# Side-chain replacements in a minibinder against a DUF7736 protein

The site on this DUF7736 domain-containing protein from Enterobacterales posed a problem of mixed chemistry. Nonpolar side chains lay among charged residues and exposed backbone, so a binder had to cover greasy surface without depriving polar groups of their partners.

Target sequence: MKKLTPQQCIILTGFTGILHGEFEWFHEDLEKRLGREVQTSELGYPEFMQACRRLYEEEFNNLMPD

Starting minibinder, 87 residues: SDEKIEFMRLIIDNIIERLRSVPFLVEDPEIEKKIKELKENRDDAKKARKIIEEISDYLIEEYGSGFLPPKDITPQIRKKHLISLAQ

Modelled complex:
């Protein structure tokens, strides 16, 4: 419990826009969720990152205390 | 539950560590302000969640993301990616 799991890192990265853990963990999960390849340059677009936040928001909410 | 509260504290510590590891964020007084607010509310789930959301919104708006240079992205790329996400 002292460290975030890979899945927790992925969720936190998607919700916050701050990289946690390995970039490849997040990148592969995002491609799976979107059903397409994702270029790293896409992550520099505010609108794209807002969409990522929505994509991970429910899972982030489930991790947090009520 | 105690497990969710402990996890929230772990999230907060990781966010602060990550923010302080990025040189251009260390120089941003708004980021320092948010770190202090987050530390002060480390045990308040509702306030901590709000502060985390504010940090995320600030980073996205001001920097694009915490792991890419914001100035290398063209408007044409932005429009294309937005359409792809809207599938």
């Amino acid at each position: 419990m002292k460290k975030l799991t890979p899945q927790q890192c992925i969720i936190l990265t998607g919700f916050t826009g701050i990289l946690h853990g390995e970039f490849e963990w997040f990148h592969e999960d995002l491609e799976k969720r979107l059903g397409r390849e994702v270029q790293t340059s896409e992550l520099g677009y505010p609108e794209f990152m807002q969409a990522c936040r929505r994509l991970y928001e429910e899972e982030f909410n489930n991790l947090m205390p009520d | 539950s105690d497990e969710k509260i402990e996890f929230m504290r772990l999230i907060i510590d990781n966010i602060i560590e990550r923010l302080r590891s990025v040189p251009f964020l260390v120089e941003d007084p708004e980021i320092e302000k948010k770190i202090k607010e987050l530390k002060e509310n480390r045990d308040d789930a509702k306030k901590a969640r709000k502060i985390i959301e504010e940090i995320s919104d600030y980073l996205i708006e001001e920097y694009g993301s915490g792991f890419l240079p914001p100035k290398d992205i063209t408007p044409q790329i932005r429009k294309k990616h937005l359409i792809s996400l809207a599938q």

All structures and binding outcomes here are in silico predictions, not measurements.

The starting binder met the target through helix 1, helix 4 and the loop after helix 4. Each variant was made from, and compared with, the best design so far, called the template.

## R18I/I83F

Predicted binding was improved by R18I/I83F. In binder helix 1, R18 had rested against target I18 and H20 and hydrogen-bonded to the backbone of target L19. Isoleucine gave up that bond but kept both packing partners, perhaps covering them without the cost of partly burying a charge. Binder loop position 83 had no lasting target contact before or after, making R18I the likelier cause, though it was not tested alone. This variant became the template.

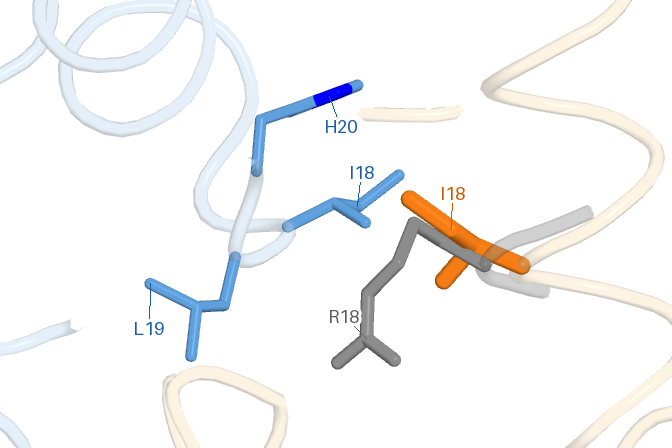
R18I beside target I18, L19 and H20, with the old side chain gray, the new one orange and target residues blue. Dashes in these pictures mark polar contacts in a single prediction; the discussion ignores those that don't recur across predictions.

## I18H/R78H

Computed binding went down with I18H/R78H, and the template was kept. Histidine at binder position 18 still touched target I18 but lost target H20, while position 78 in helix 5 stayed out of contact. Taken with the arginine result, this suggested that the patch preferred an aliphatic side chain to a polar one.

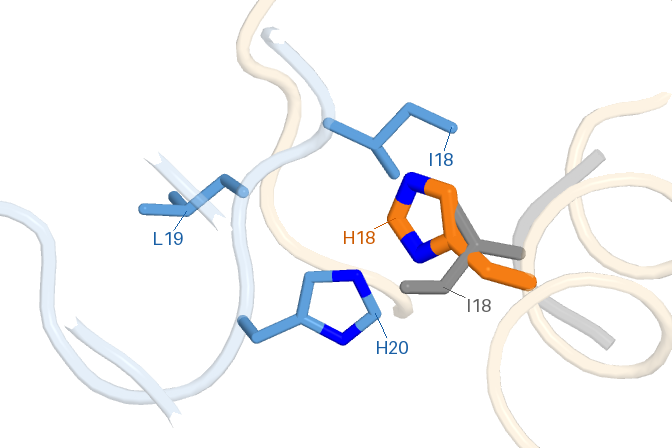
I18H with target I18, L19 and H20.

## N14H/R78H

N14H/R78H reduced predicted binding and was discarded. In the template, N14 of binder helix 1 hydrogen-bonded to target H20, whereas the larger histidine lay against target L4. Loss of a well-placed amide was a plausible cause, although R78H, again out of contact, could not be excluded.

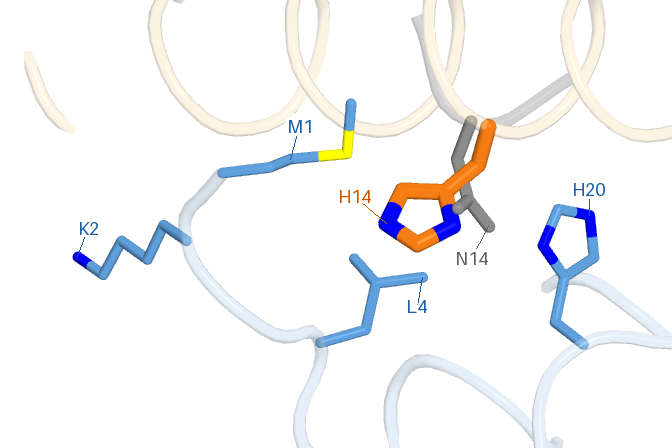
N14H with target M1, K2, L4 and H20.

## M8R

With the single replacement M8R in helix 1, computed binding went up. Methionine had touched target M64 and P65, and arginine kept only M64, forming no salt bridge. Around it, binder I11 gained target L63, binder I12 gained target M64, and binder R49 hydrogen-bonded to the M64 backbone, while some contacts with target N62 and P65 lapsed. The benefit may therefore have come from a better seating of the target's C-terminal segment. M8R was carried forward.

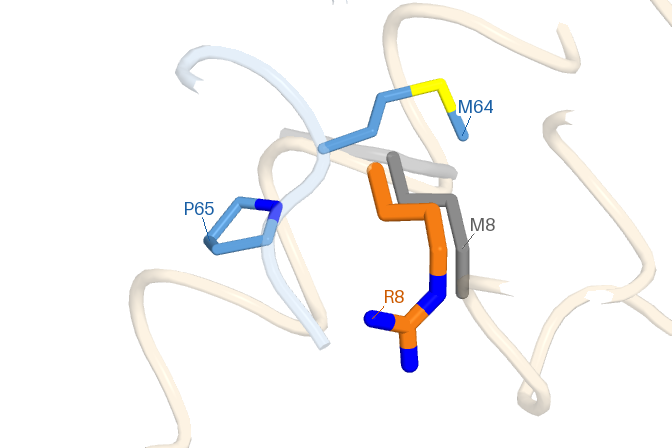
M8R with target M64 and P65.

## I11M/F67H

Predicted binding was greatly reduced by I11M/F67H. Binder loop residue F67 had nestled among target T13, G17, F23, F26, L43 and M49, but histidine held none of them, and the binder shifted on the target. In helix 1, M11 kept target L12 and M64 and exchanged L63 for F60. A polar ring probably suited the largely nonpolar hollow poorly, though either replacement could have contributed. Neither was retained.

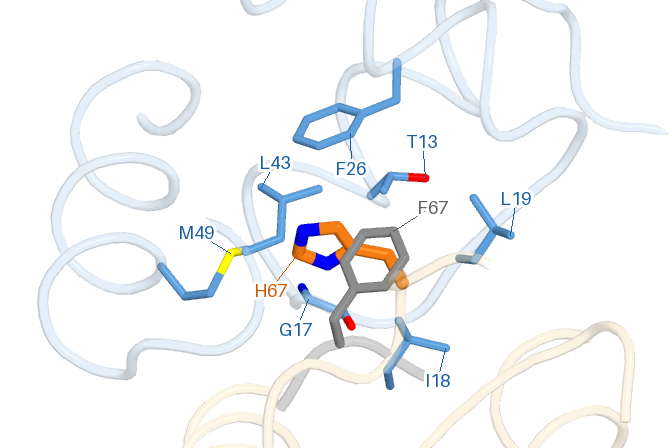
F67H with target T13, G17, I18, L19, F26, L43 and M49.

## Q76K

Q76K left predicted binding essentially unchanged. Neither glutamine nor lysine at this binder loop position engaged the target consistently, so the added charge apparently found no partner. The template kept Q76.

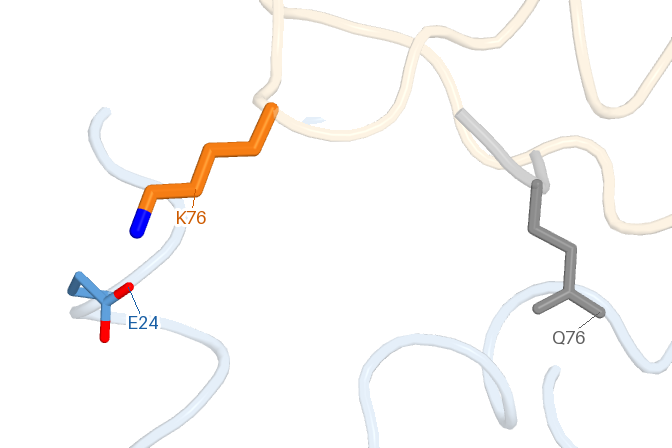
Q76K and target E24, with the earlier binder superposed on the new pose.

## F67W/L68F

Computed binding held about level with F67W/L68F. In the binder loop, tryptophan exchanged the broad packing of F67 for contact with target L19 and a hydrogen bond between its backbone and that of target G17. Binder L68 had touched target I18, whereas F68 only grazed G17 and L19. The loop seemed to tolerate another arrangement of large hydrophobic residues without profiting from it, and the template stood.

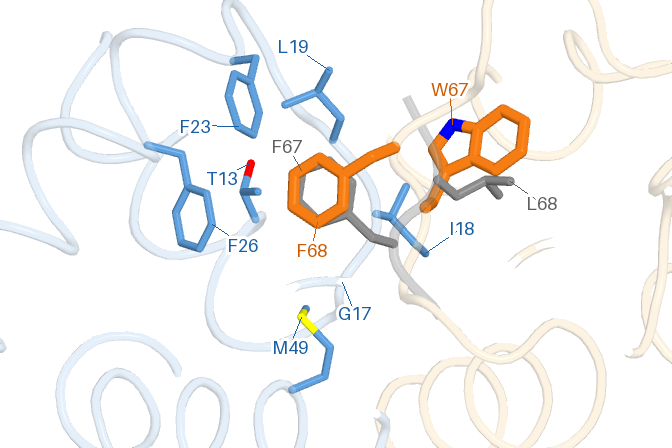
F67W/L68F with target T13, G17, I18, L19, F23, F26 and M49.

## R8T/L59N

R8T/L59N sent computed binding sharply down and was dropped. Threonine still reached target M64, but the contacts of binder I11 with target L63 and binder I12 with M64, both acquired with arginine, disappeared. In helix 4, N59 traded leucine's packing against target I18 for hydrogen bonds to the backbone of target T16 and G17. Such bonds replace ones already made to water and may not have repaid the lost nonpolar contact, but the two replacements were not separated.

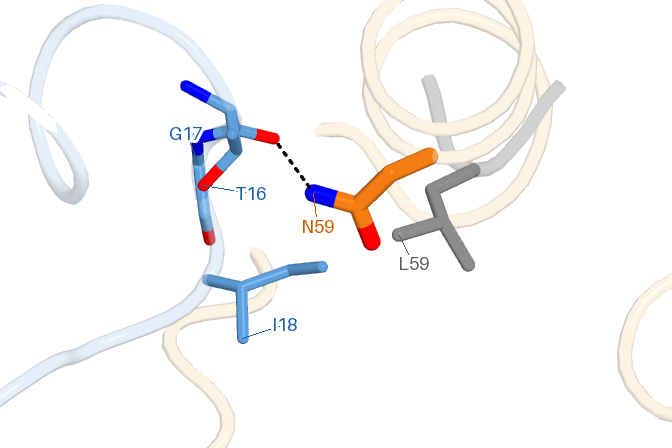
L59N with target T16, G17 and I18.

## I12F/I77L

A large reduction in predicted binding followed I12F/I77L. In helix 1, phenylalanine touched target M64 as isoleucine had, but neighboring binder I11 lost target L63. Position 77 in helix 5 remained off the interface. The bulky ring may have disturbed the local fit, although these modest changes did not explain so large a loss. The template was retained.

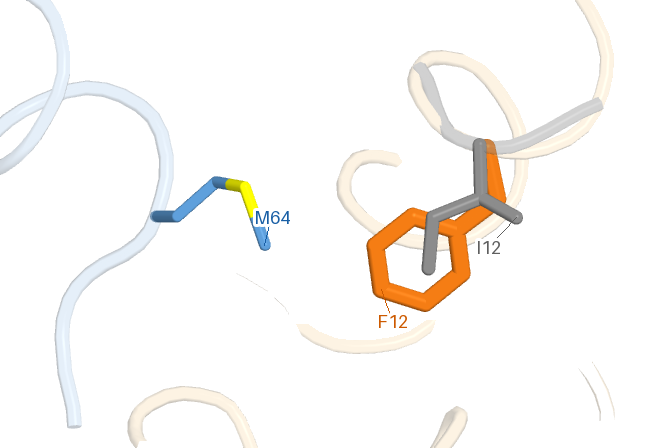
I12F with target M64.

## R8V/P69I

For R8V/P69I, computed binding went down steeply. Binder loop position 69, previously without a stable contact, now reached target L19 and F23. Valine at position 8, however, scarcely met target M64, binder I11 and I12 both lost that methionine, and I11 also lost target L63. As with threonine, a short, β-branched residue appeared unable to support the packing seen with arginine, though neither was tested alone. The variant was set aside.

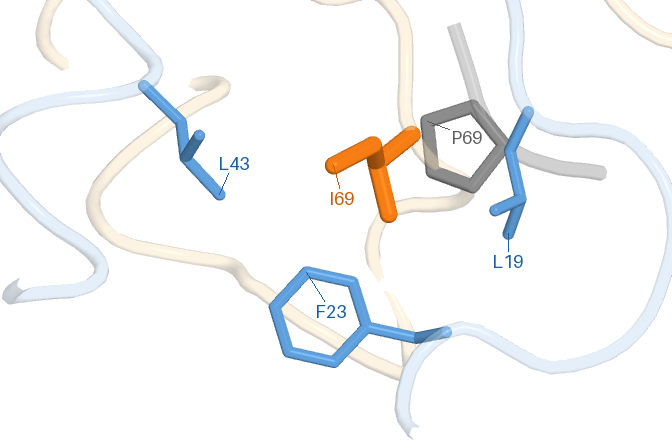
P69I with target L19, F23 and L43.

## L19Y

On its own, L19Y in binder helix 1 greatly reduced predicted binding. Leucine had only brushed target I18, and tyrosine made fuller contact with it. Elsewhere, binder R8 gained a hydrogen bond to the backbone of target P65, while binder E53 came close to the like-charged target E57. That repulsion, or strain from housing the larger ring, may have outweighed the gains, but the contacts gave no clear answer. The template kept leucine.

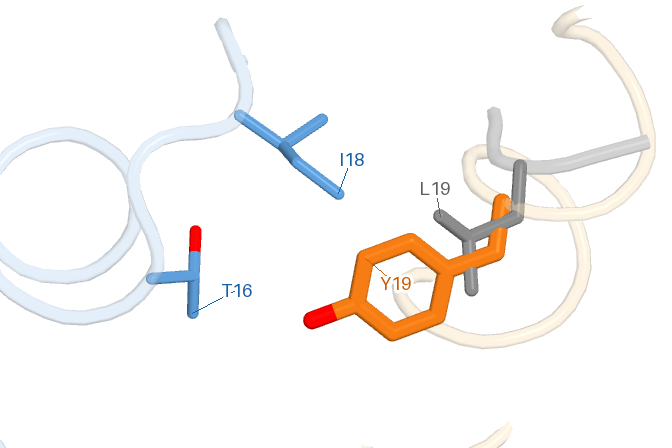
L19Y with target T16 and I18.

## K4E/F7L

K4E/F7L, near the start of helix 1, improved predicted binding. Glutamate lay against target P65 as lysine had, and leucine kept phenylalanine's contacts with target Q8 and L63 while losing L4. No new contact accounted for the gain. Leucine generally favors helices, as does glutamate near a helix N-terminus, so a steadier helix was one possible reason. Both replacements entered the template, their separate effects unknown.

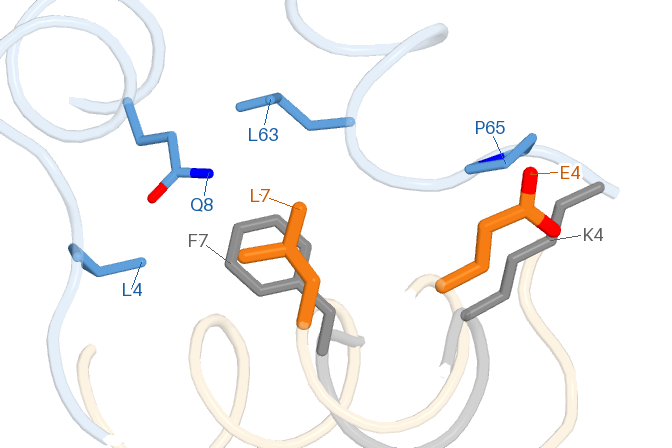
K4E/F7L with target L4, Q8, L63 and P65.

## I11L

Predicted binding was reduced by I11L in helix 1. Leucine preserved the contacts with target L12, L63 and M64 and added L4, but binder L7 lost target Q8 and binder S65 lost target G44. Because leucine and isoleucine are isomers of similar hydrophobicity, side-chain shape probably made the difference. Isoleucine stayed.

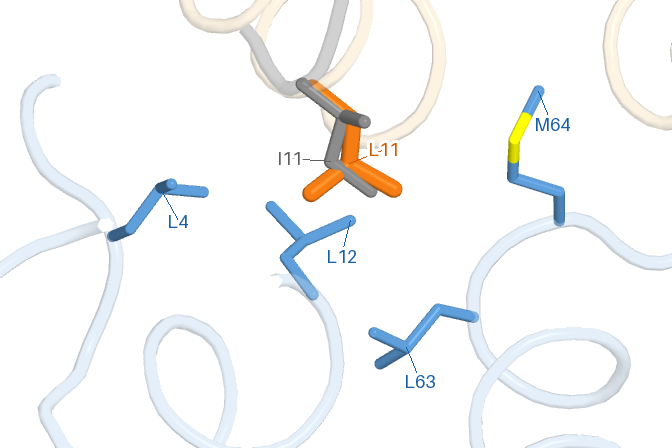
I11L with target L4, L12, L63 and M64.

## R78H/K80A

R78H/K80A made no appreciable difference to computed binding and was not adopted. Both helix 5 positions lacked persistent target contacts before and after. This supported the inference that the earlier losses involving R78H arose at binder positions 18 and 14.

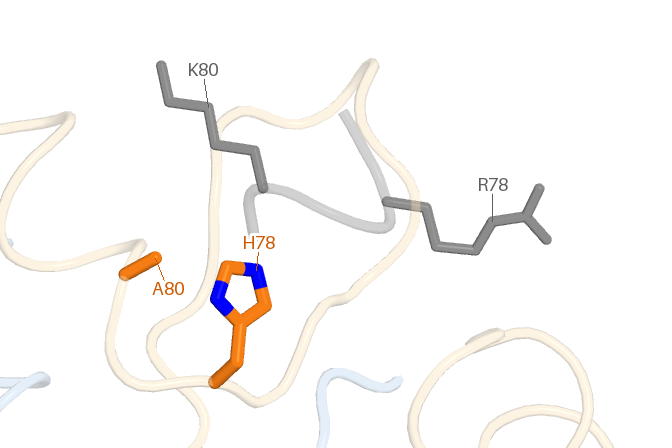
R78H/K80A, with the earlier binder superposed on the new pose and no target residue near enough to draw.

## R49S/E53D

Computed binding went far down with R49S/E53D in helix 4. Binder R49 had lain along target F60, N61 and M64, hydrogen-bonded to the M64 backbone and formed a salt bridge with target D66. Serine merely skimmed F60 and M64. Binder D53 preserved glutamate's contact with target F15 and salt bridge with target R53, although binder D57 lost its own bridge to R53. Removing the long, charged arginine was probably the main cost, but E53D may have shared in it. Both were discarded.

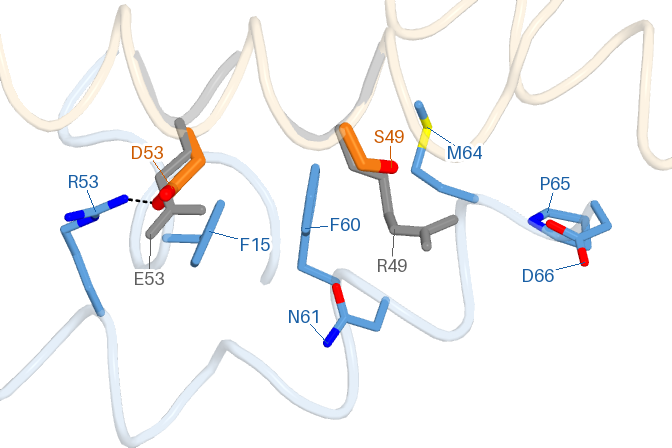
R49S/E53D with target F15, R53, F60, N61, M64, P65 and D66.

## K79L/K80A

Predicted binding was about the same after K79L/K80A. Neither the helix 5 lysines nor their nonpolar replacements settled against the target, suggesting that these charges mattered little to the interface. The template remained as it was.

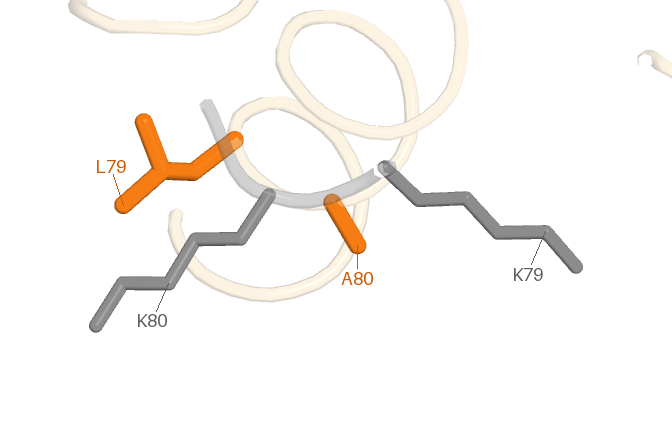
K79L/K80A, with the earlier binder overlaid on the new pose and no target residue within drawing range.

## K79L

K79L alone left computed binding effectively unchanged and was not kept. Binder position 79 again stayed clear of the target, and a lost contact between binder S65 and target G44 carried no evident cost.

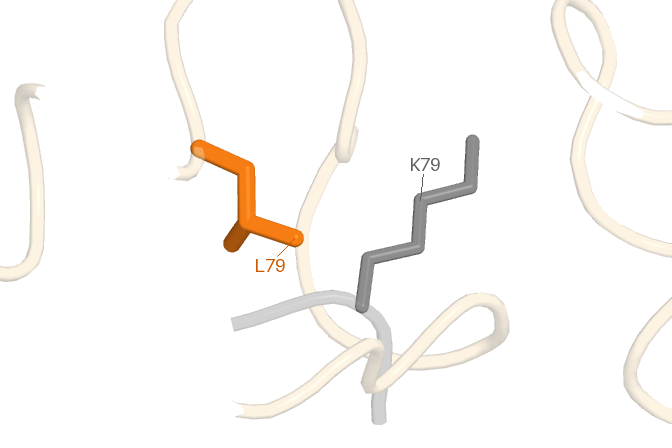
K79L, with the earlier binder superposed on the new pose and no target residue close enough to show.

## S56G

With S56G in helix 4, predicted binding was practically unchanged. Serine had rested against target T16 and hydrogen-bonded to its backbone and to target R53. Glycine made only glancing contact with them, and the salt bridge from binder E53 to target R53 also vanished. These polar interactions may have been worth little more than the hydration they displaced. The template kept serine.

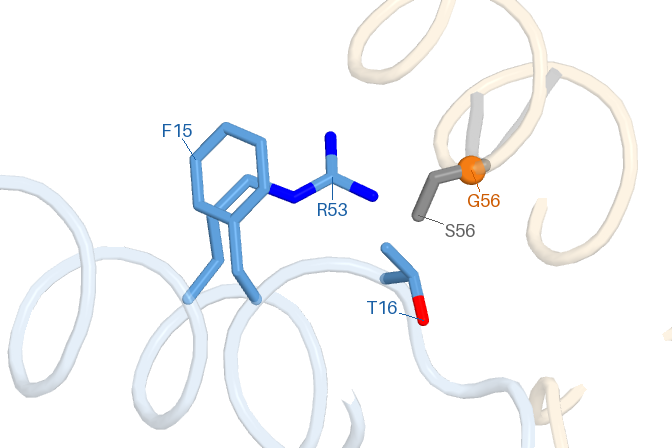
S56G with target F15, T16 and R53.

## K4E/F7L/M8R/R18I/I83F

The best design overall carried K4E/F7L/M8R/R18I/I83F. Its predicted binding was greatly improved over the start, and its interface was modelled with confidence.

Final sequence: SDEEIELRRLIIDNIIEILRSVPFLVEDPEIEKKIKELKENRDDAKKARKIIEEISDYLIEEYGSGFLPPKDITPQIRKKHLFSLAQ

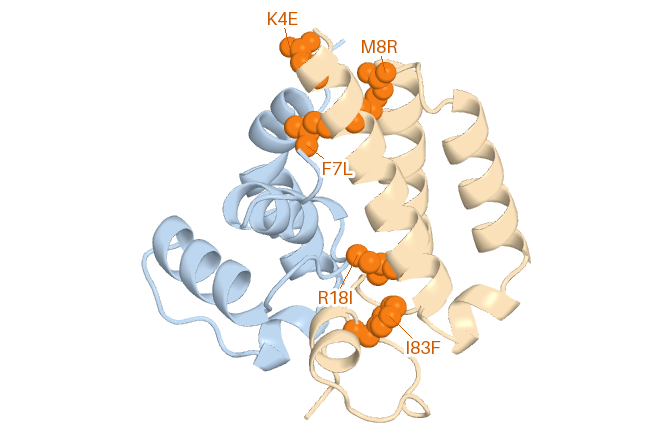
The final complex, with the target pale blue, the binder pale orange and side chains that differ from the start as orange spheres.

## What the predictions favored

On binder helix 1, the predictions favored aliphatic side chains of particular shapes: L7, I11 and I12 against the surface formed by target Q8, L12, L63 and M64, and isoleucine at position 18 against target I18 and H20. They also favored arginine at position 8, beside target M64, and asparagine at 14, bonded to target H20. Binder L10 covered the target's N-terminal segment but was never varied.

On helix 4, the preferred designs had a long, positive R49 reaching target M64 and D66, and a nonpolar L59 over target I18. Acidic binder E53 and D57 paired with target R53, although the E53 bridge and the hydrogen bonds of binder S56 appeared dispensable. Loop position 67 accommodated a large hydrophobic ring, and replacements at positions 76 to 80 offered no gain.

The predictions argued directly against tyrosine at binder position 19 and leucine at 11. Less certainly, because the replacements came in pairs, they argued against short side chains at 8 and 49, phenylalanine at 12, histidine at 14, and polar residues at 18, 59 and 67. Added contacts were an unreliable guide, and most of the large losses in predicted binding coincided with disturbed packing around target L63 and M64.